User: A histidine sits in a loop of my target, an anti-anti-sigma factor from Silvimonas, beside the strand where a nanobody is modelled to dock.

Target: MQAILELAQPVAHIRLAGHFTWEGQRSFRQVTQDMLGHADIEAIHFDLARVESMDSTALGMLLLLHERAPGRAIVLHGLRADIREMVDIANTGGIFELR

Starting nanobody: QVQLVESGGGLVQAGGSLRLSCAASGRTDGVKATGWFRQAQGKEREFVATINENGTIIYYTNSVKGRFTISRDDATNTVYLQMNSLKPEDTAIYYCAATLNGNSYYWRGKGAYDYWGQGTQVTVSS

The predicted pose of the binder on its target:
């Protein structure tokens, strides 16, 4: 999986491409840990339009990011319809904003 | 030692586009990020954009976000700045810079950069 952080404070944009699974954990952590080092982030926008697959490991990584970034909005963009339905089921309490 | 050569500057009308290139040579394996700064006449050199060694971390100054895109080509060891929707206030000498500092917190400050190009003039007429 490829992950790219584009930061223009107070918004972080993260583009993901490929298979958002266990094998994507290093790239996800690299960009999210860099982003969390900056104090002035109010919102995190994920562009997922190029994500070909997503599993429960990926959901766990997003949930962990939510715990580590309290008070910051997490917005998920461009999910393919079948992946979006899976995320909707896991998005108990509206932790993520789906667009 | 790292050598940086900028190209692609010139005169363009407002609303136009230019693409700057920064070709790096020498011992580039220690470079952690490459970026662009600019200096308008009578002003201090200011941060524009930077990209890390593998293209996964990108910073922009707010005034260029959405208009400028920084990218890299690893095969040619070249960093690009695509400048769209140019405004007269974008007129400056644009400098390519490279840093050995792996801490991205400092990459928006000119003091973090160890190597500099000679600059290329960009002039945007109204």
């Amino acid at each position: 999986m490829q992950a790219i952080l584009e930061l223009a404070q107070p918004v972080a944009h993260i583009r993901l491409a490929g298979h958002f699974t266990w094998e994507g954990q290093r790239s996800f952590r690299q960009v999210t840990q860099d982003m969390l080092g900056h104090a002035d982030i109010e919102a995190i926008h994920f562009d997922l339009a190029r994500v070909e697959s997503m599993d429960s490991t990926a959901l766990g990584m997003l949930l962990l990011l939510h715990e580590r970034a309290p008070g910051r909005a997490i917005v998920l963009h461009g999910l393919r319809a079948d992946i979006r339905e899976m995320v909707d089921i896991a998005n108990t309490g509206g932790i993520f904003e789906l667009r | 030692q790292v050598q940086l050569v900028e190209s692609g500057g010139g005169l363009v009308q407002a609303g136009g586009s230019l693409r700057l290139s920064c070709a790096a040579s020498g011992r580039t394996d220690g470079v952690k990020a490459t970026g662009w700064f600019r200096q308008a006449q009578g002003k201090e050199r200011e941060f524009v954009a930077t990209i890390n060694e593998n293209g996964t971390i990108i910073y922009y100054t707010n005034s260029v976000k959405g208009r400028f895109t920084i990218s890299r080509d690893d095969a040619t060891n070249t960093v690009y700045l695509q400048m769209n929707s140019l405004k007269p206030e974008d007129t400056a000498i644009y400098y390519c810079a490279a840093t050995l500092n792996g801490n991205s917190y400092y990459w928006r400050g000119k003091g973090a950069y160890d190597y500099w190009g000679q600059g290329t003039q960009v002039t945007v007429s109204s």

How do they meet?

Model: That histidine is the target's His38. The binder's Tyr59 touches it and hydrogen-bonds to it and to the target's helix residue Asp34. Binder residues Thr56, Ile58 and Tyr60, in and just after CDR2, pair their backbone with the target strand at Leu5 and Leu7. From CDR3, Ser104 and Arg108 hydrogen-bond to Asp34 and Gln9, respectively.

All structures and binding effects here come from prediction, not laboratory testing. Numbering is sequential along each chain rather than by an antibody scheme; the target residues discussed all fall below 50, and the binder's above.

User: What does serine in place of Tyr106 do? That CDR3 tyrosine has no stable contact with the target.

Model: The variant outperforms the start in silico and becomes the working design. Ser106 makes no lasting contact either, but neighbouring Tyr105 now rests against the target's His38. Removing one bulky ring may let the other settle.

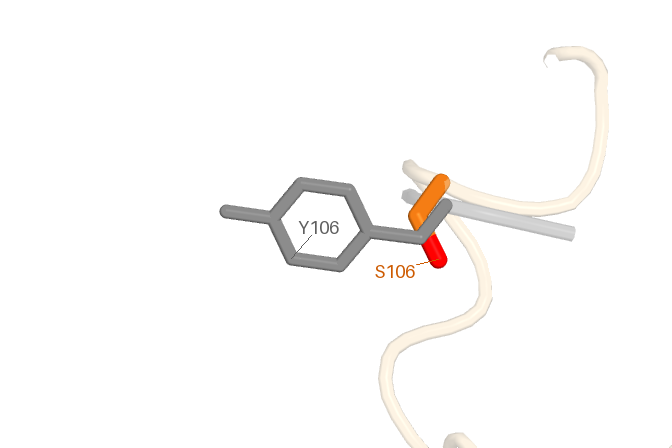
Serine in place of Tyr106, with the old side chain gray and the new one orange; target residues, blue in these close-ups, are too distant to appear here. The close-ups each come from a single predicted structure, whose polar contacts are dashed; only those that persist from model to model count as bonds in the text.

User: And threonine in place of Arg108, which now lies against the target's Gln9?

Model: It is predicted to bind more weakly, so arginine stays. Thr108 is probably too short to reach the target, and the binder's Ile57 also loses touch with Leu5 and Val31.

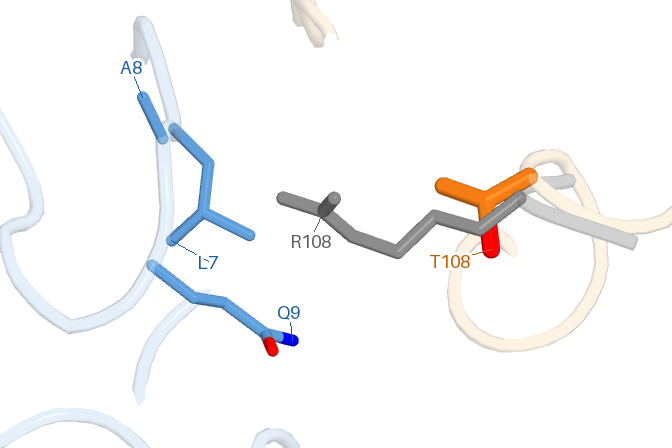
Threonine in place of Arg108, with the target's Leu7, Ala8 and Gln9.

User: Consider methionine in place of Ile58 together with tyrosine in place of Ser104. Ile58 pairs with Leu5 and Leu7 and leans on Glu6, while Ser104 hydrogen-bonds to Asp34.

Model: This is expected to be a far weaker binder, with no reliable docking arrangement. Methionine might loosen the strand, or tyrosine might crowd the helix, but the two effects cannot be separated.

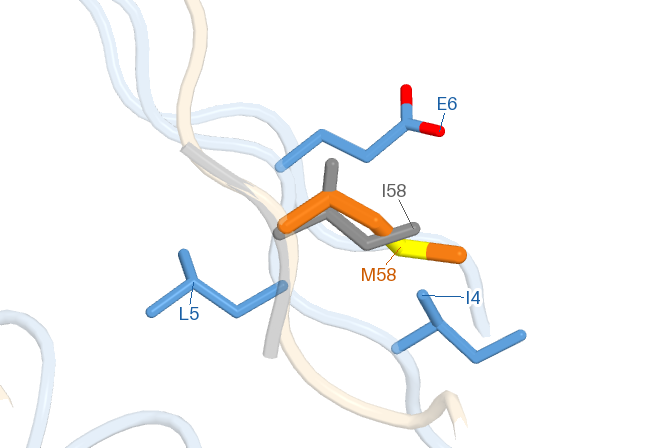
Methionine in place of Ile58, laid onto the earlier pose near the target's Ile4, Leu5 and Glu6.

User: How about arginine in place of Tyr59, whose ring lies against Leu7 and His38 and whose hydroxyl bonds to Asp34 and His38?

Model: It underperforms by a wide margin in silico, and its position on the target is uncertain. A flexible, charged side chain is probably a poor substitute for a ring between leucine and histidine.

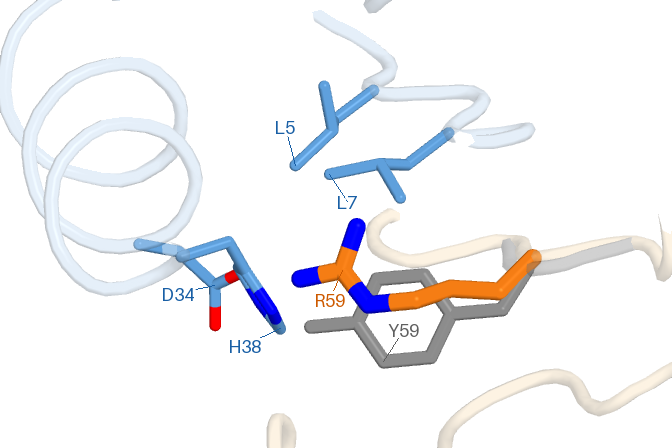
Arginine in place of Tyr59, overlaid on the earlier pose with the target's Leu5, Leu7, Asp34 and His38.

User: What about phenylalanine in place of Ile58, the strand residue resting on Glu6?

Model: The variant is predicted to bind much more weakly, and no trustworthy complex emerges. Isoleucine branches next to the backbone, which favors an extended strand, and phenylalanine may support the pairing less well.

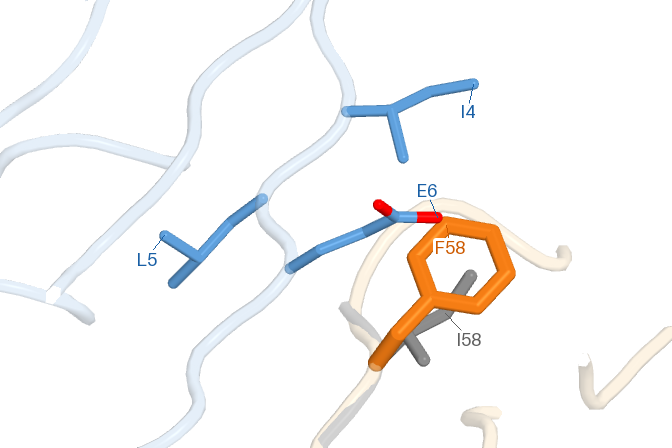
Phenylalanine in place of Ile58, superimposed on the earlier pose beside the target's Ile4, Leu5 and Glu6.

User: Suppose we put tryptophan in place of Tyr59, with its contacts to Leu7, Asp34 and His38.

Model: That is expected to be a stronger binder, and it is carried forward. Trp59 lacks the tyrosine's hydrogen bonds but covers Ala8 as well as Leu7 and His38. Ser104 gains a hydrogen bond to His38 and Arg108 a salt bridge to Asp40, although Ile57 leaves Val31. The broader ring and new CDR3 links plausibly outweigh the losses.

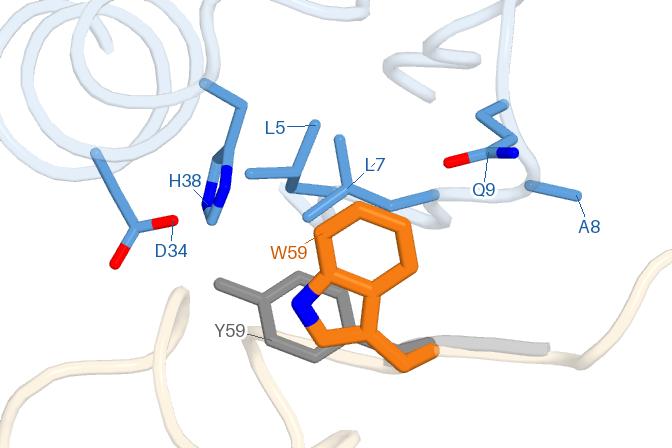
Tryptophan in place of Tyr59, among the target's Leu5, Leu7, Ala8, Gln9, Asp34 and His38.

User: Ser104 now hydrogen-bonds to both Asp34 and His38. What happens with glycine in place of Ser104?

Model: Binding is predicted to be far weaker. Gly104 has no persistent target contact, and Trp59 slips off Ala8. The serine hydroxyl appears to tie CDR3 to the target, and glycine cannot replace it.

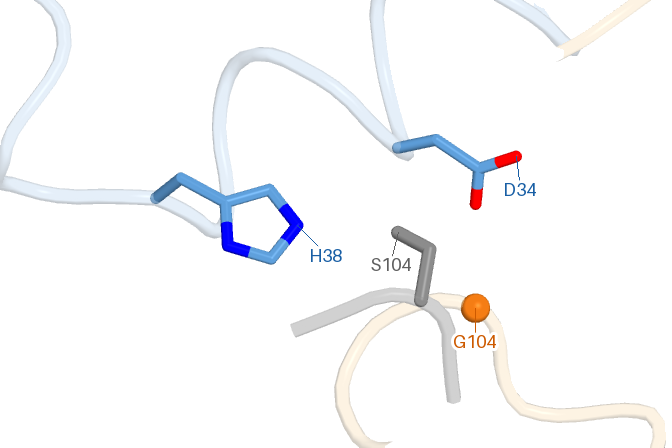
Glycine in place of Ser104, with the target's Asp34 and His38.

User: And glutamate in place of Gly55, which only grazes the target's Ile4?

Model: It falls far below the working design in silico, with no dependable placement. So faint a contact does not explain that. Glycine may permit a backbone turn that sets up the pairing strand.

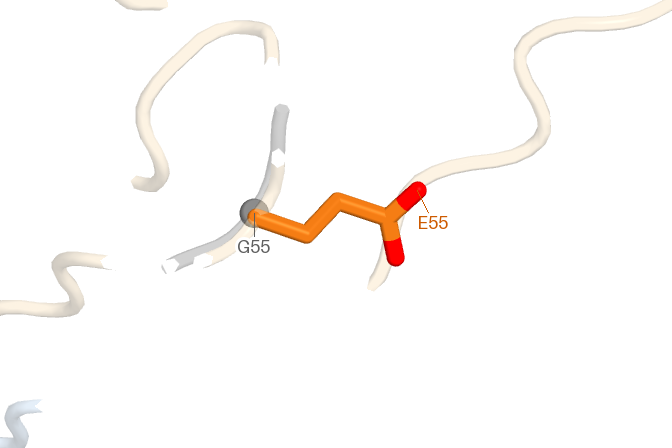
Glutamate in place of Gly55, with no target residue near enough to draw.

User: What of serine in place of Trp59, the ring covering Leu7, Ala8 and His38?

Model: It is expected to be a weaker binder, so Trp59 remains. Ser59 hydrogen-bonds to the Leu7 backbone, but the ring's packing disappears, as does the salt bridge from Arg108 to Asp40. One polar link apparently cannot replace that surface.

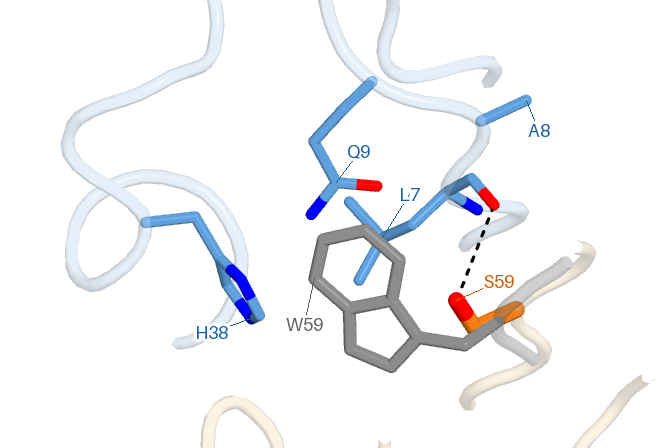
Serine in place of Trp59, with the target's Leu7, Ala8, Gln9 and His38.

User: How does aspartate in place of Gly55 fare, at that glancing contact with Ile4?

Model: It is predicted to bind far more weakly, without a credible pose. As with glutamate, the cause could be lost backbone freedom or added negative charge; two acidic replacements cannot distinguish these.

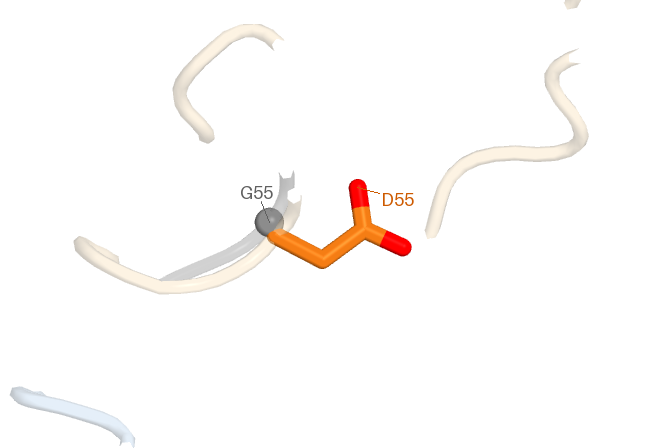
Aspartate in place of Gly55, with no target residue within drawing range.

User: Take leucine in place of Asn54, which just brushes Gln30, along with valine in place of Tyr105, which sits against His38.

Model: The pair outperforms in silico, and both changes enter the working design. Leu54 has no sustained target contact, while Val105 still touches His38, so that contact needs no ring. The contacts do not explain the gain, and neither change can be credited alone.

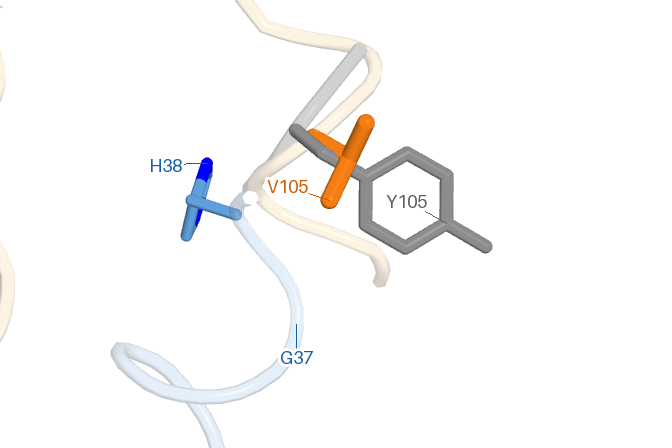
Valine in place of Tyr105, beside the target's Gly37 and His38.

User: What about glutamine in place of Ile58, which still pairs with Leu5 and Leu7 and touches Glu6?

Model: A much weaker binder is expected, and the docking is unresolved. Glutamine has the same backbone groups, so the loss probably reflects isoleucine's strand preference or its compact nonpolar surface.

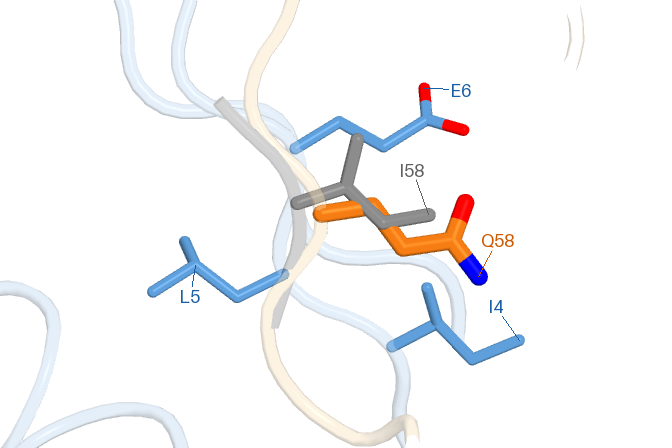
Glutamine in place of Ile58, with the target's Ile4, Leu5 and Glu6.

User: With the same contacts at stake, how does phenylalanine in place of Ile58 do in the current working design?

Model: It underperforms in silico, though this time it docks. Phe58 keeps the backbone pairing and touches Ile4 and Glu6. Ile57 gains contact with Leu5, Tyr60 with Glu6, and Trp59 hydrogen-bonds to Gln9, while Arg108 loses its bond to Gln9. Extra contacts evidently do not ensure a better fit, and isoleucine stays.

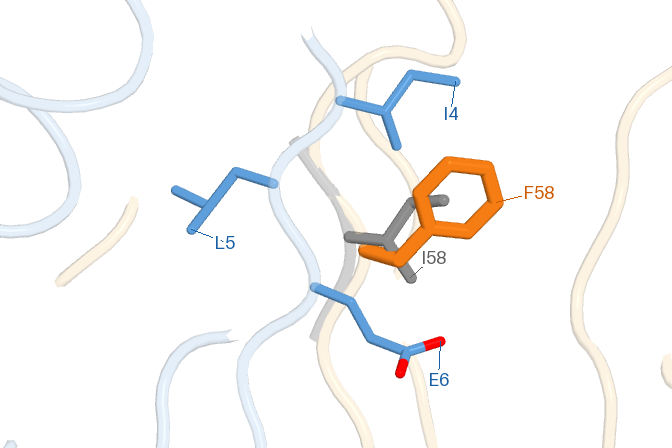
Phenylalanine in place of Ile58, next to the target's Ile4, Leu5 and Glu6.

User: And proline in place of Ile57, which rests on the target's Asp34?

Model: The variant is predicted to bind much more weakly and finds no convincing position. Proline restricts the backbone and lacks an amide hydrogen, so it probably distorts the strand between the paired Thr56 and Ile58.

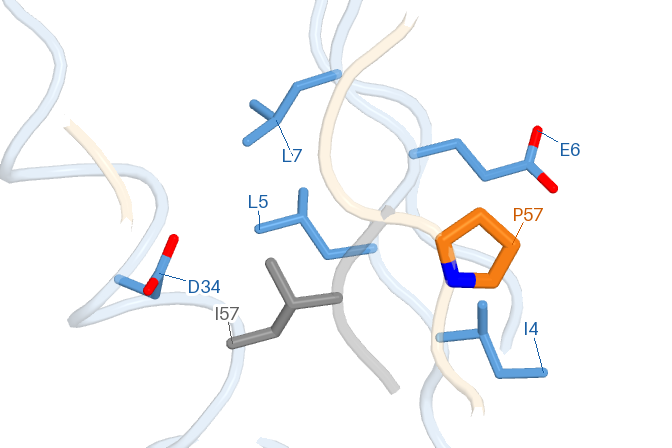
Proline in place of Ile57, laid onto the earlier pose with the target's Ile4, Leu5, Glu6, Leu7 and Asp34.

User: Consider isoleucine in place of Thr56, whose backbone bonds to Leu5, plus glutamate in place of Ala112, which has no regular target contact.

Model: Together they underperform heavily in silico, leaving the complex poorly defined. Isoleucine removes a hydroxyl at the strand's start and glutamate adds charge to CDR3; either could be responsible.

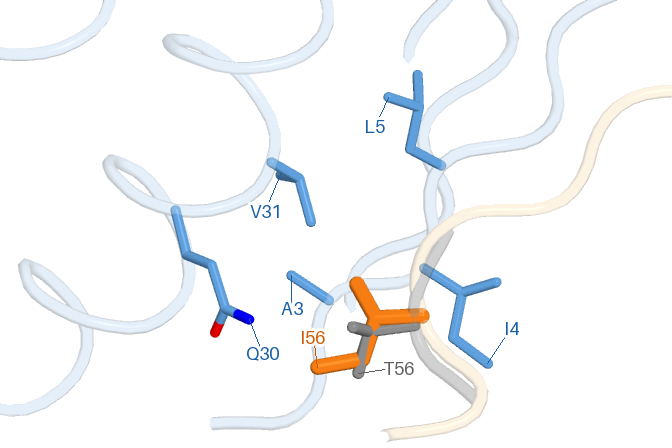
Isoleucine in place of Thr56, overlaid on the earlier pose near the target's Ala3, Ile4, Leu5, Gln30 and Val31.

User: What about aspartate in place of Thr56 and aspartate in place of Arg108? The threonine pairs with Leu5; the arginine hydrogen-bonds to Gln9 and forms a salt bridge with Asp40.

Model: This is expected to be a far weaker binder, with no well-supported pose. Asp108 could repel the target's Asp40, and aspartate generally suits strands poorly, but their shares of the loss are unknown.

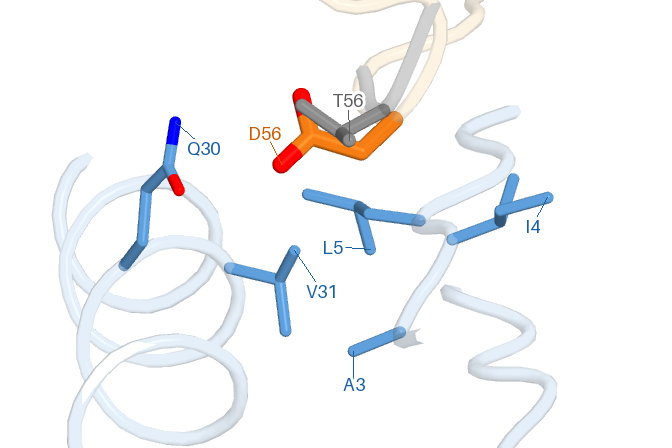
Aspartate in place of Thr56, superimposed on the earlier pose with the target's Ala3, Ile4, Leu5, Gln30 and Val31.

User: And tyrosine in place of Trp59, which lies over Leu7, Ala8 and His38?

Model: It is predicted to bind more tightly and is kept. Tyr59 touches Leu7 and His38 and now hydrogen-bonds to Gln9. Ser104 adds a backbone hydrogen bond to Asp34, and Val105 reaches Gly37. Tryptophan is preferred earlier, so the best ring seems to depend on the changes at 54 and 105, perhaps because CDR3 now sits closer.

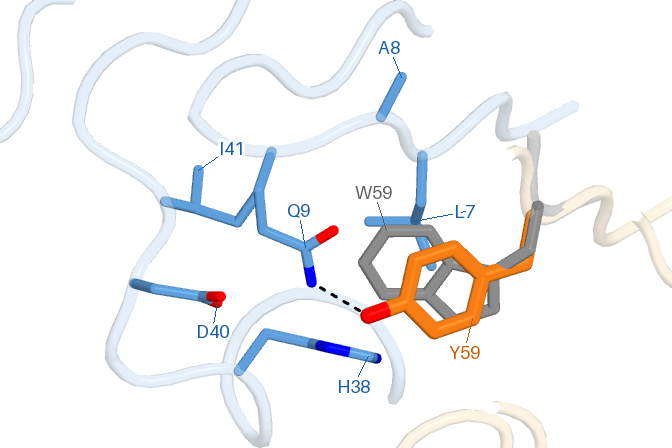
Tyrosine in place of Trp59, among the target's Leu7, Ala8, Gln9, His38, Asp40 and Ile41.

User: Which design is best overall?

Model: That one, with leucine in place of Asn54, valine in place of Tyr105 and serine in place of Tyr106. It far outperforms the start in silico, with a confidently predicted interface.

Final nanobody: QVQLVESGGGLVQAGGSLRLSCAASGRTDGVKATGWFRQAQGKEREFVATINELGTIIYYTNSVKGRFTISRDDATNTVYLQMNSLKPEDTAIYYCAATLNGNSVSWRGKGAYDYWGQGTQVTVSS

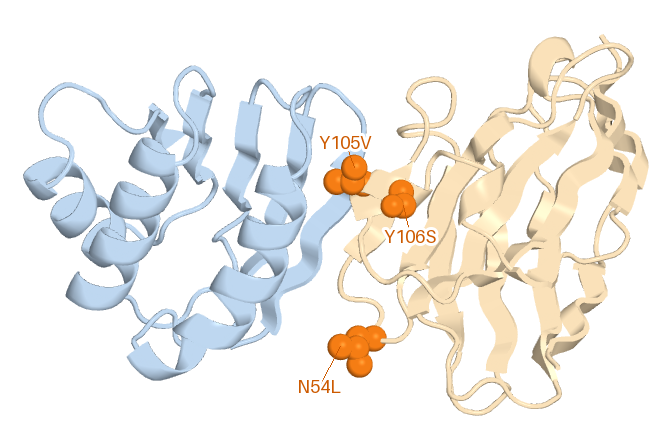
The final complex, with the target pale blue, the binder pale orange and the side chains that differ from the start as orange spheres.

User: So what does this target want from a binder?

Model: The predictions favor a strand, binder residues 56 to 60, paired with the target's Leu5 and Leu7, with glycine just before it and isoleucine at 58. Position 59 does best with an aromatic ring against Leu7 and His38, tyrosine in the final setting. In CDR3, they favor serine at 104 for hydrogen bonds to Asp34 and His38, a nonpolar contact with His38 from 105, serine over tyrosine at 106, and a long, positive arginine at 108 toward Gln9 and Asp40. They disfavor acidic residues at 55, proline at 57, phenylalanine or glutamine at 58, losing the ring at 59, and shortening the side chain at 104 or 108.